Designing a minibinder against the sulfur carrier protein ThiS

The target is the sulfur carrier protein ThiS from Bacillota.

Target sequence: MLKINGKPADAAGLTVAEYLARENFDARKVAVEINEEIVPKKNFAEVVLRDGDIVEIIGLMGGG

Starting binder sequence: SVETVKKRIEKFGGWKPEDGDLPVIFFIITKSARYLIEYKDEPEVVEGLKELFIKYAKEFFKVSESEEDRAVVLMLARKAGVSVKPNQ

Predicted starting complex, target first:
Amino acid sequence: MLKINGKPADAAGLTVAEYLARENFDARKVAVEINEEIVPKKNFAEVVLRDGDIVEIIGLMGGG
Amino acid sequence: SVETVKKRIEKFGGWKPEDGDLPVIFFIITKSARYLIEYKDEPEVVEGLKELFIKYAKEFFKVSESEEDRAVVLMLARKAGVSVKPNQ
Repeated sequence: MLKINGKPADAAGLTVAEYLARENFDARKVAVEINEEIVPKKNFAEVVLRDGDIVEIIGLMGGG
Repeated sequence: SVETVKKRIEKFGGWKPEDGDLPVIFFIITKSARYLIEYKDEPEVVEGLKELFIKYAKEFFKVSESEEDRAVVLMLARKAGVSVKPNQ
């Protein structure tokens, strides 16, 4: 079961970038950790979310 | 577990986000605070977590221009029982 921020998520098969876009995250303002490894922003388009992954997404709030 | 948290302290302590990568710095600050709250009764990790929080909060305050984000970091410090000074 894929979990994002402690909750089951129906997102297996999406890249990190695709998931962030679907959920309206600003990719420039978030950090993503998968299975205790931070995903570099340059890899968001290539890293695929998989069943069994533990994902955490934490984002900055401020725009100014 | 305590052993997991010890490994995380070591890993995050060795991280050097390049070019002011604020989202990653903020991630580490937030995780450190959450661990401090969860593991407040585990002296083996408390000091290491405080040091980790303070290290990255200082870097955050050097780079961040967002009063909103700075306020969140200060709120996390308060909840986690950590003393930080934005201009230090």

All structures and binding effects described here are computed predictions rather than measurements.

1. What do the binder substitutions L22→Y and E68→I do together? They are predicted to weaken binding greatly. In the starting design, which serves as the baseline, binder L22 rests against target L60, and binder E68 against target M61 and G62. The variant cannot be placed reliably on the target, so no new contacts explain the loss.

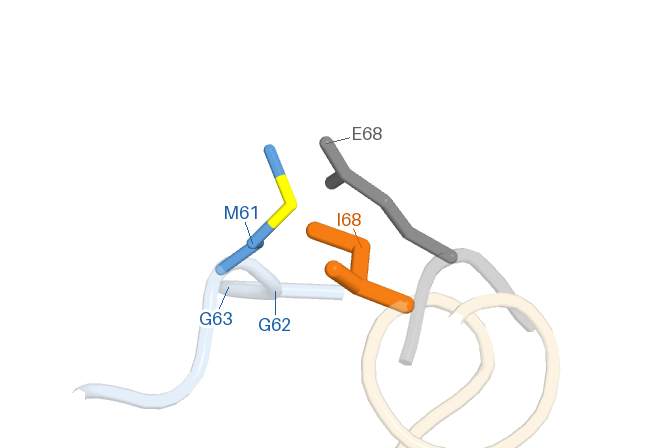
Binder E68→I near target M61, G62 and G63, overlaid on the baseline pose, with the old side chain gray, the new one orange and target residues blue. In every panel, a dashed line is a polar contact in that particular model; the text counts only contacts that most of the models share.

2. How does the binder fare with P23→L, F26→I and E68→L? The modelled interaction gets much weaker. Binder P23 normally fits against target K29, V30, A31 and L60, while binder F26 covers target I58, G59 and L60. Reshaping this face of helix 2 may spoil the fit, but the variant has no dependable pose, and position 68 changes too.

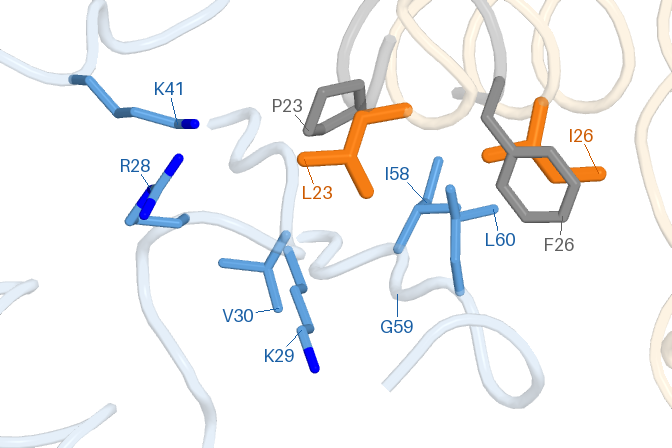
Binder P23→L and F26→I with target R28, K29, V30, K41, I58, G59 and L60.

3. What follows from G20→T, K40→P and V72→A? This variant is predicted to bind more tightly and becomes the baseline. In helix 4, binder A72 settles against target M61, which the larger valine only grazes. Binder F27 gains contact with target I38, while binder K11 loses its salt bridge to target E37. Alanine may allow a closer fit, but the two loop substitutions could contribute despite making no lasting target contact.

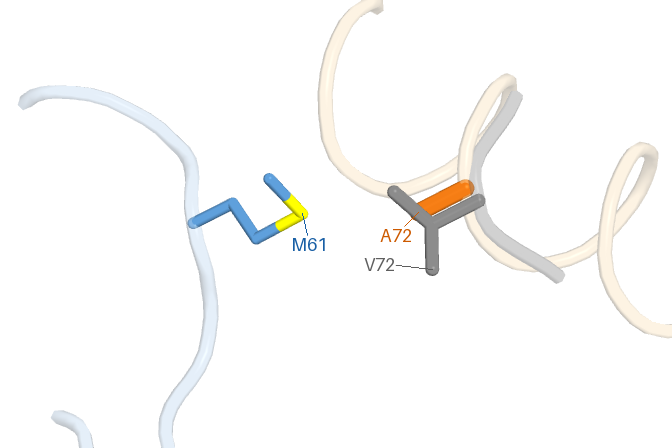
Binder V72→A beside target M61.

4. Do I25→V, T30→V and K55→R make a difference? They are predicted to be harmless but bring no gain, and are not kept. Binder position 30, in helix 2, touches target I58 as either threonine or the similarly shaped valine, suggesting that the hydroxyl is dispensable. Binder positions 25 and 55 have no regular partner on the target before or after.

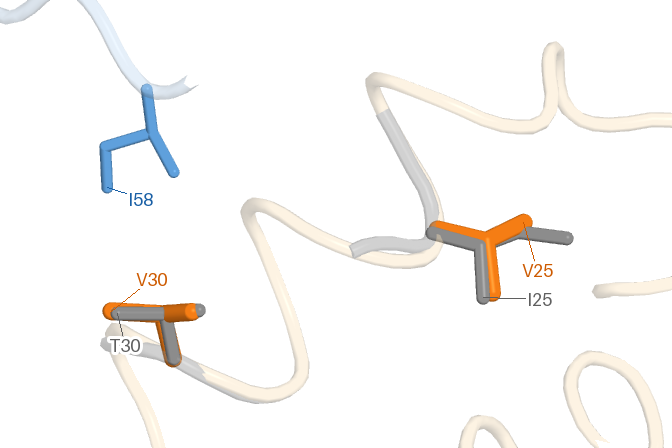
Binder T30→V and I25→V with target I58.

5. What happens with F12→M, E68→L and D69→H? The combination is computed to be strongly unfavorable. Binder D69, in helix 4, hydrogen-bonds to the backbone of target M61 and G62, whereas histidine keeps only the M61 bond. Binder L68 also lets go of target G62, and binder M12 loses the phenylalanine's light contact with target E33 and I38. A looser hold on the target's tail is one plausible cause.

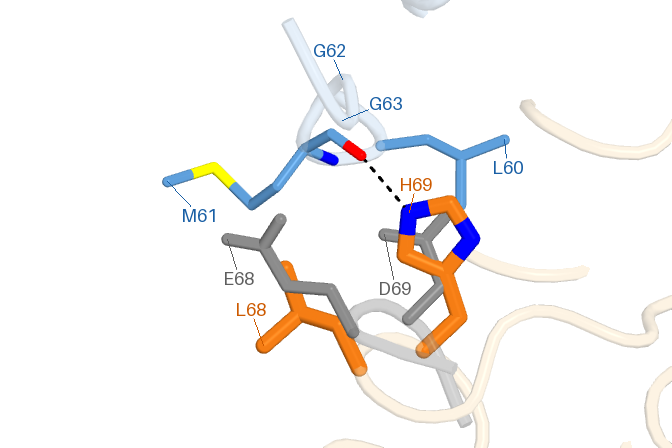
Binder D69→H and E68→L with target L60, M61, G62 and G63.

6. How do T4→I and K7→R in helix 1 affect the design? They are predicted to strengthen binding, and both enter the baseline. Binder R7 forms a salt bridge with target E36, where lysine has no persistent contact. Binder position 4 only brushes that glutamate, before and after. The new charge pair is the likelier explanation, although neither substitution is tested alone.

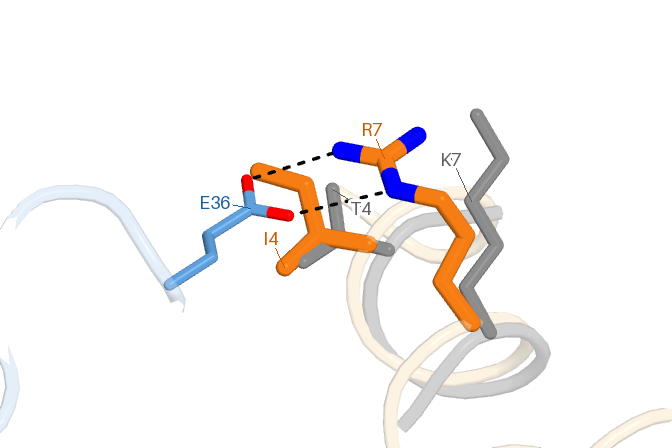
Binder T4→I and K7→R with target E36.

7. What comes of D41→N and S66→D in the binder's loops? Predicted binding is essentially unchanged, so the baseline stands. Binder D66 lies more fully against target G62 than serine does, and binder position 41 stays out of the interface. An added contact need not bring a benefit.

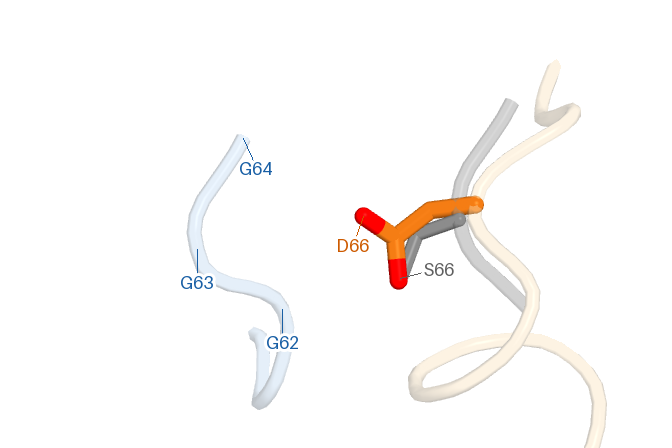
Binder S66→D with target G62, G63 and G64.

8. What is the effect of F27→Y and K31→R in helix 2? The variant is predicted to bind more weakly. Binder Y27 retains the ring's contacts with target A31, E33, I38, E56 and I58, and adds a hydrogen bond to E33. The salt bridge from binder position 31 moves from target E56 to E33, and binder P23 loses target A31. The new polar contacts may come at the expense of a snug fit.

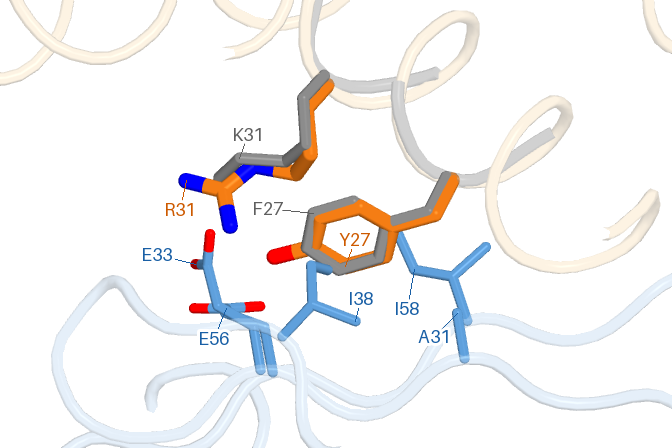
Binder F27→Y and K31→R with target A31, E33, I38, E56 and I58.

9. Does pairing S66→D with E68→K change anything? The modelled interaction stays about as strong, and neither substitution is carried forward. Binder D66 meets target G62 and hydrogen-bonds to the backbone of target G63. Binder K68 touches target G62 as glutamate does, so a negative charge at position 68 seems unnecessary, at least with D66 nearby.

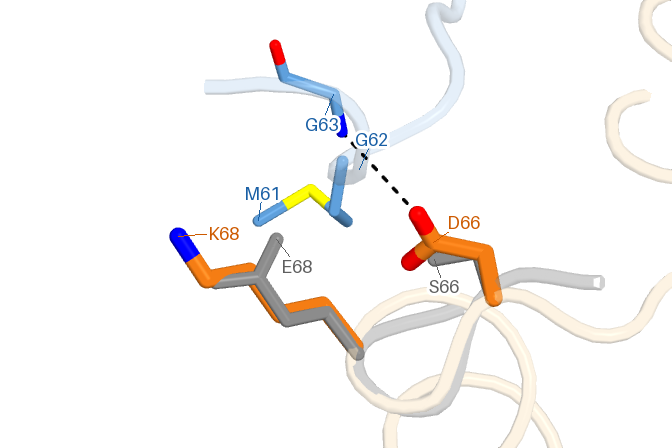
Binder E68→K and S66→D with target M61, G62 and G63.

10. Where do D21→M, L22→V and F26→I lead? They are predicted to be very harmful. In the baseline, binder loop residue D21 forms a salt bridge with target K41, and binder L22 and F26 both contact target L60. Removing the charge while shrinking both hydrophobic side chains could undermine each patch, though no trustworthy pose is available to show it.

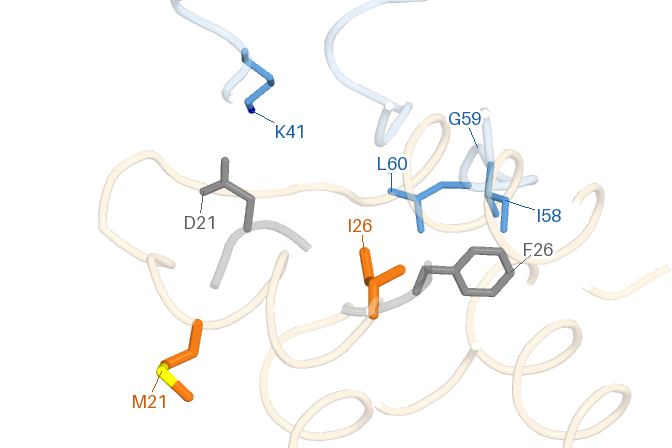
Binder F26→I and D21→M overlaid on the baseline pose, with target K41, I58, G59 and L60.

11. How does the design respond to R8→N, V24→F and F27→M? Predicted binding weakens sharply. Neutral N8 cannot keep the binder's salt bridge from that position to target E33. Binder F24 and M27 still reach target I38, but binder W15 no longer does, and binder R7 and K11 lose their bonds to target E36. New salt bridges from binder K31 to target E33 and binder R34 to target E56 apparently fail to compensate.

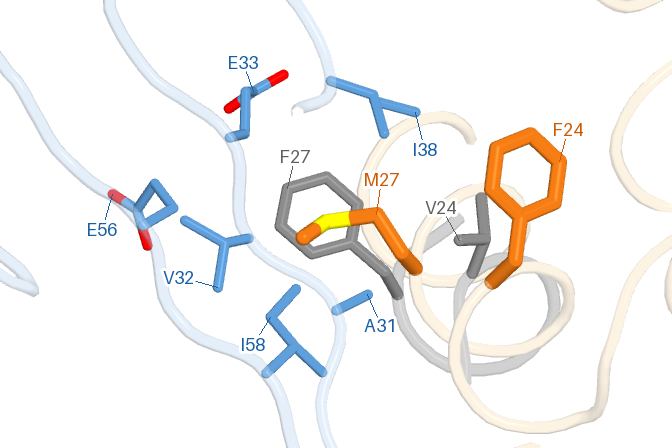
Binder F27→M and V24→F with target A31, V32, E33, I38, E56 and I58.

12. What about I4→H, F26→P and D69→V? This set is computed to be highly unfavorable. Binder P26 keeps target L60 but gives up I58 and G59, and binder V69 loses the aspartate's hold on the target's tail. Binder L22 and P23 also leave target L60, perhaps because proline distorts helix 2. A new hydrogen bond from binder H4 to target E36 does not rescue the variant.

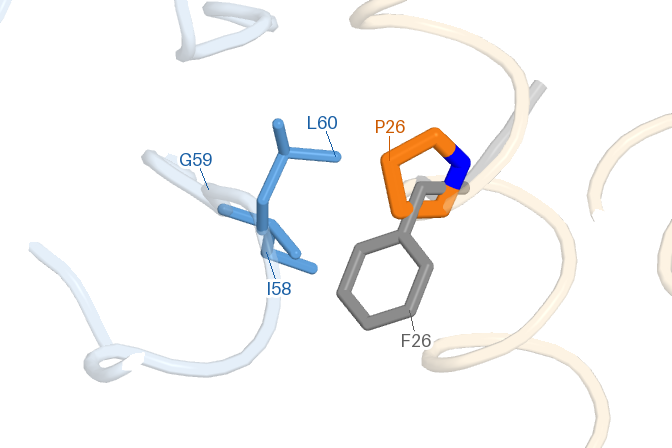
Binder F26→P with target I58, G59 and L60.

13. What results from F27→V, F60→L and E68→V in the binder? The modelled interaction becomes far weaker. These substitutions remove the binder ring that lies across the target's strands and the helix 3 ring that meets target L60. Smaller side chains may leave those surfaces poorly covered, but the variant's placement is too uncertain to tell.

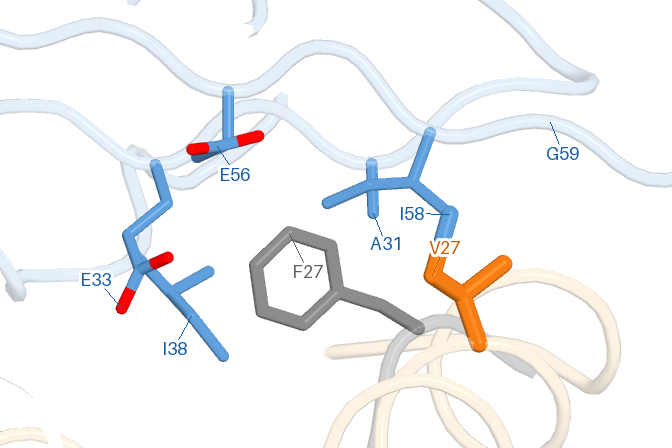
Binder F27→V with target A31, E33, I38, E56, I58 and G59.

14. How do R7→A, F26→W and F60→Y compare with the baseline? They are predicted to weaken binding severely. Binder A7 loses the salt bridge to target E36. Binder W26 hydrogen-bonds to the backbone of target G59 and touches L60 and M61, but leaves I58. Binder Y60 only skims target L60, and binder D69 loses its contact with that leucine and its bond to target M61. The larger side chains may crowd the tail.

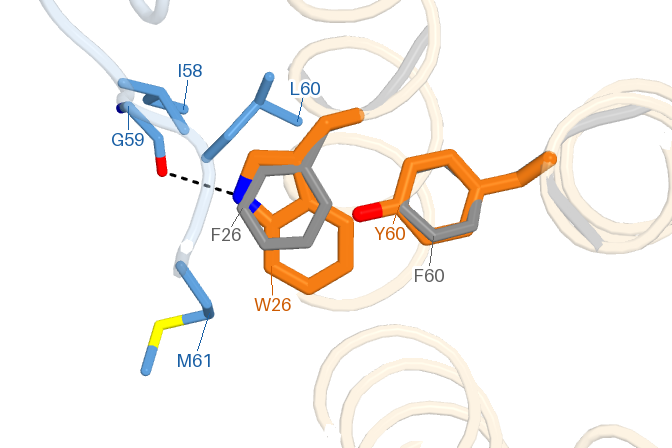
Binder F26→W and F60→Y with target I58, G59, L60 and M61.

15. What do I4→R and F26→L bring? The modelled interaction gets weaker. Binder R4 gains a salt bridge to target E36 as binder R7 loses its own, so one charge pair merely replaces another. Binder L26 holds target I58 and L60 but misses G59, and binder K31 slips off target I58. A flat ring may cover the exposed glycine backbone better than leucine can.

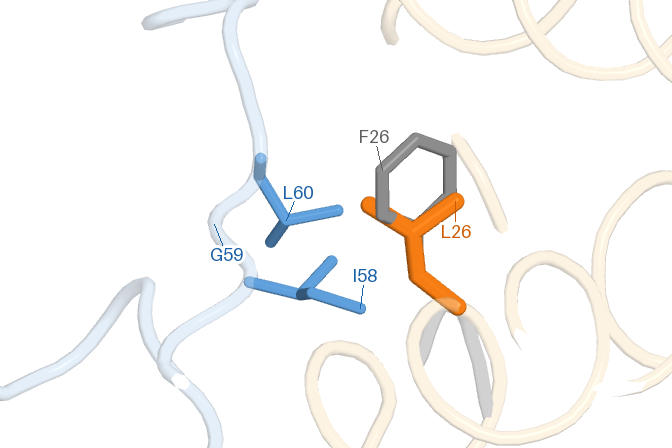
Binder F26→L with target I58, G59 and L60.

16. How does a variant with R8→Y, L22→Y and F27→Y behave? It is predicted to bind much more weakly. Binder Y8 loses the arginine's salt bridge to target E33, although binder Y27 hydrogen-bonds to that glutamate. Binder Y22 still touches target L60, but binder P23, K31 and F60 separate from target A31, I58 and L60, respectively. Salt bridges gained elsewhere seem a poor exchange for these contacts.

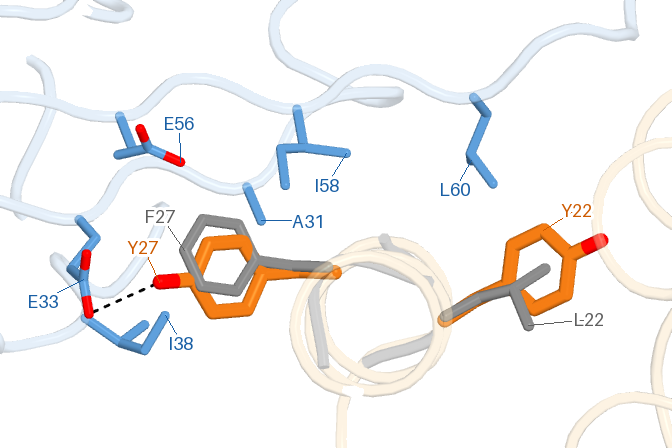
Binder F27→Y and L22→Y with target A31, E33, I38, E56, I58 and L60.

17. What happens when F26→L comes with T30→Q? The pair is predicted to be highly harmful. Binder L26 again misses target G59. Binder Q30 stays on target I58, but binder K31 loses that residue and binder F60 loses target L60, while salt bridges form elsewhere. The longer, polar glutamine may suit this hydrophobic spot less well than threonine or valine, though its effect is not isolated.

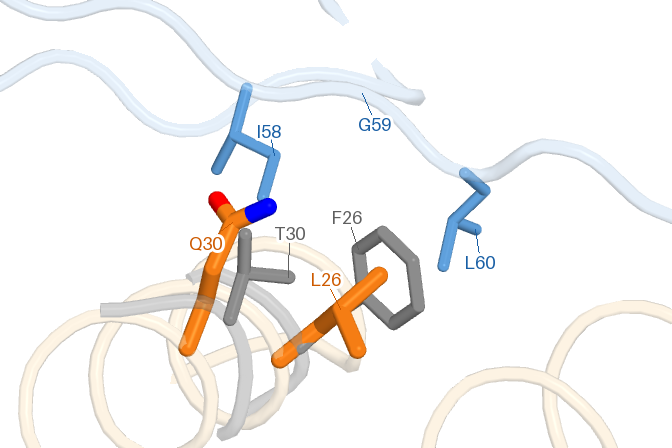
Binder F26→L and T30→Q with target I58, G59 and L60.

18. What is the outcome of K11→R with F27→P? Computed binding falls steeply. In the baseline, binder K11 hydrogen-bonds to the backbone of target E36, and binder F27 spans the target's strands. Proline removes the aromatic ring and tends to disrupt helices, making it the likelier cause, but no reliable complex emerges to check this.

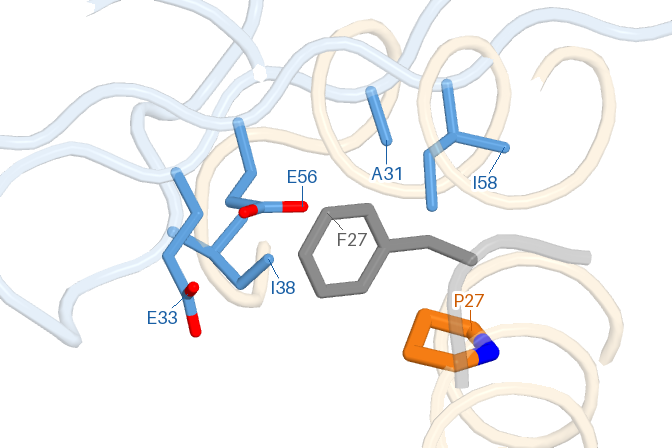
Binder F27→P overlaid on the baseline pose, with target A31, E33, I38, E56 and I58.

19. How do D21→R and E68→F play out? They are computed to be very unfavorable. Arginine puts a positive charge where binder D21 pairs with target K41, and phenylalanine adds a bulky ring where binder E68 meets target G62. Repulsion and crowding are both possible, but the variant has no credible pose from which to judge.

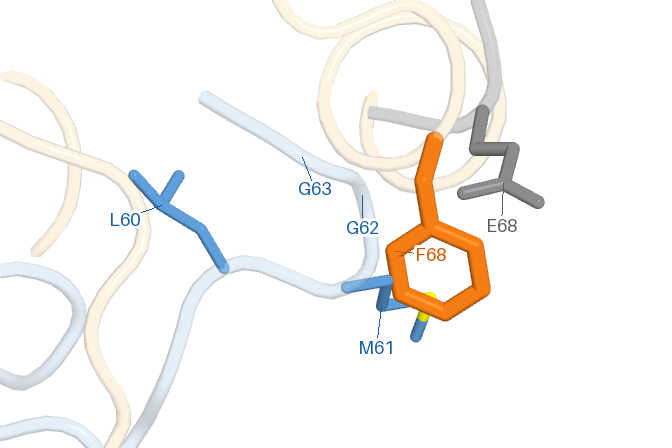
Binder E68→F overlaid on the baseline pose, with target L60, M61, G62 and G63.

The best design overall is variant 6, which carries T4→I, K7→R, G20→T, K40→P and V72→A. It is predicted to bind far more tightly than the starting design, and its interface is modelled with confidence.

Final binder sequence: SVEIVKRRIEKFGGWKPEDTDLPVIFFIITKSARYLIEYPDEPEVVEGLKELFIKYAKEFFKVSESEEDRAAVLMLARKAGVSVKPNQ

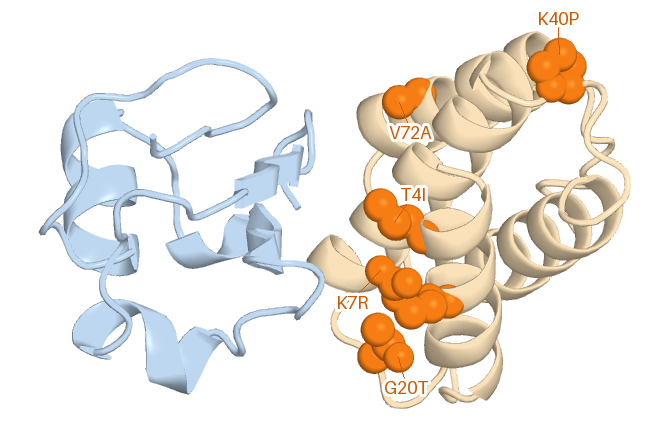
The whole final complex, with the target pale blue, the binder pale orange and side chains that differ from the start shown as orange spheres.

The predictions favor a binder whose helix 2 lays a closely fitted hydrophobic face on target A31, I38, I58, G59 and L60. Phenylalanines at binder positions 26 and 27 form its center, supported by binder L22, P23, V24 and F60 and a compact threonine or valine at position 30. Every variant that replaces either central ring is predicted to bind more weakly, although each also carries other substitutions.

Around this core, the predictions favor complementary charges: binder R7 with target E36, binder R8 with target E33, binder K31 with target E56, and binder D21 with target K41. Along the target's tail, they favor an aspartate at binder position 69 to bond with the backbone of target M61 and G62, and possibly a small residue at binder position 72.

The computed results argue against proline at binder position 26 or 27, and against trading core packing for extra polar contacts. They also suggest keeping binder position 68 polar, since glutamate and lysine both appear acceptable there, while hydrophobic replacements occur only in variants predicted to bind far more weakly.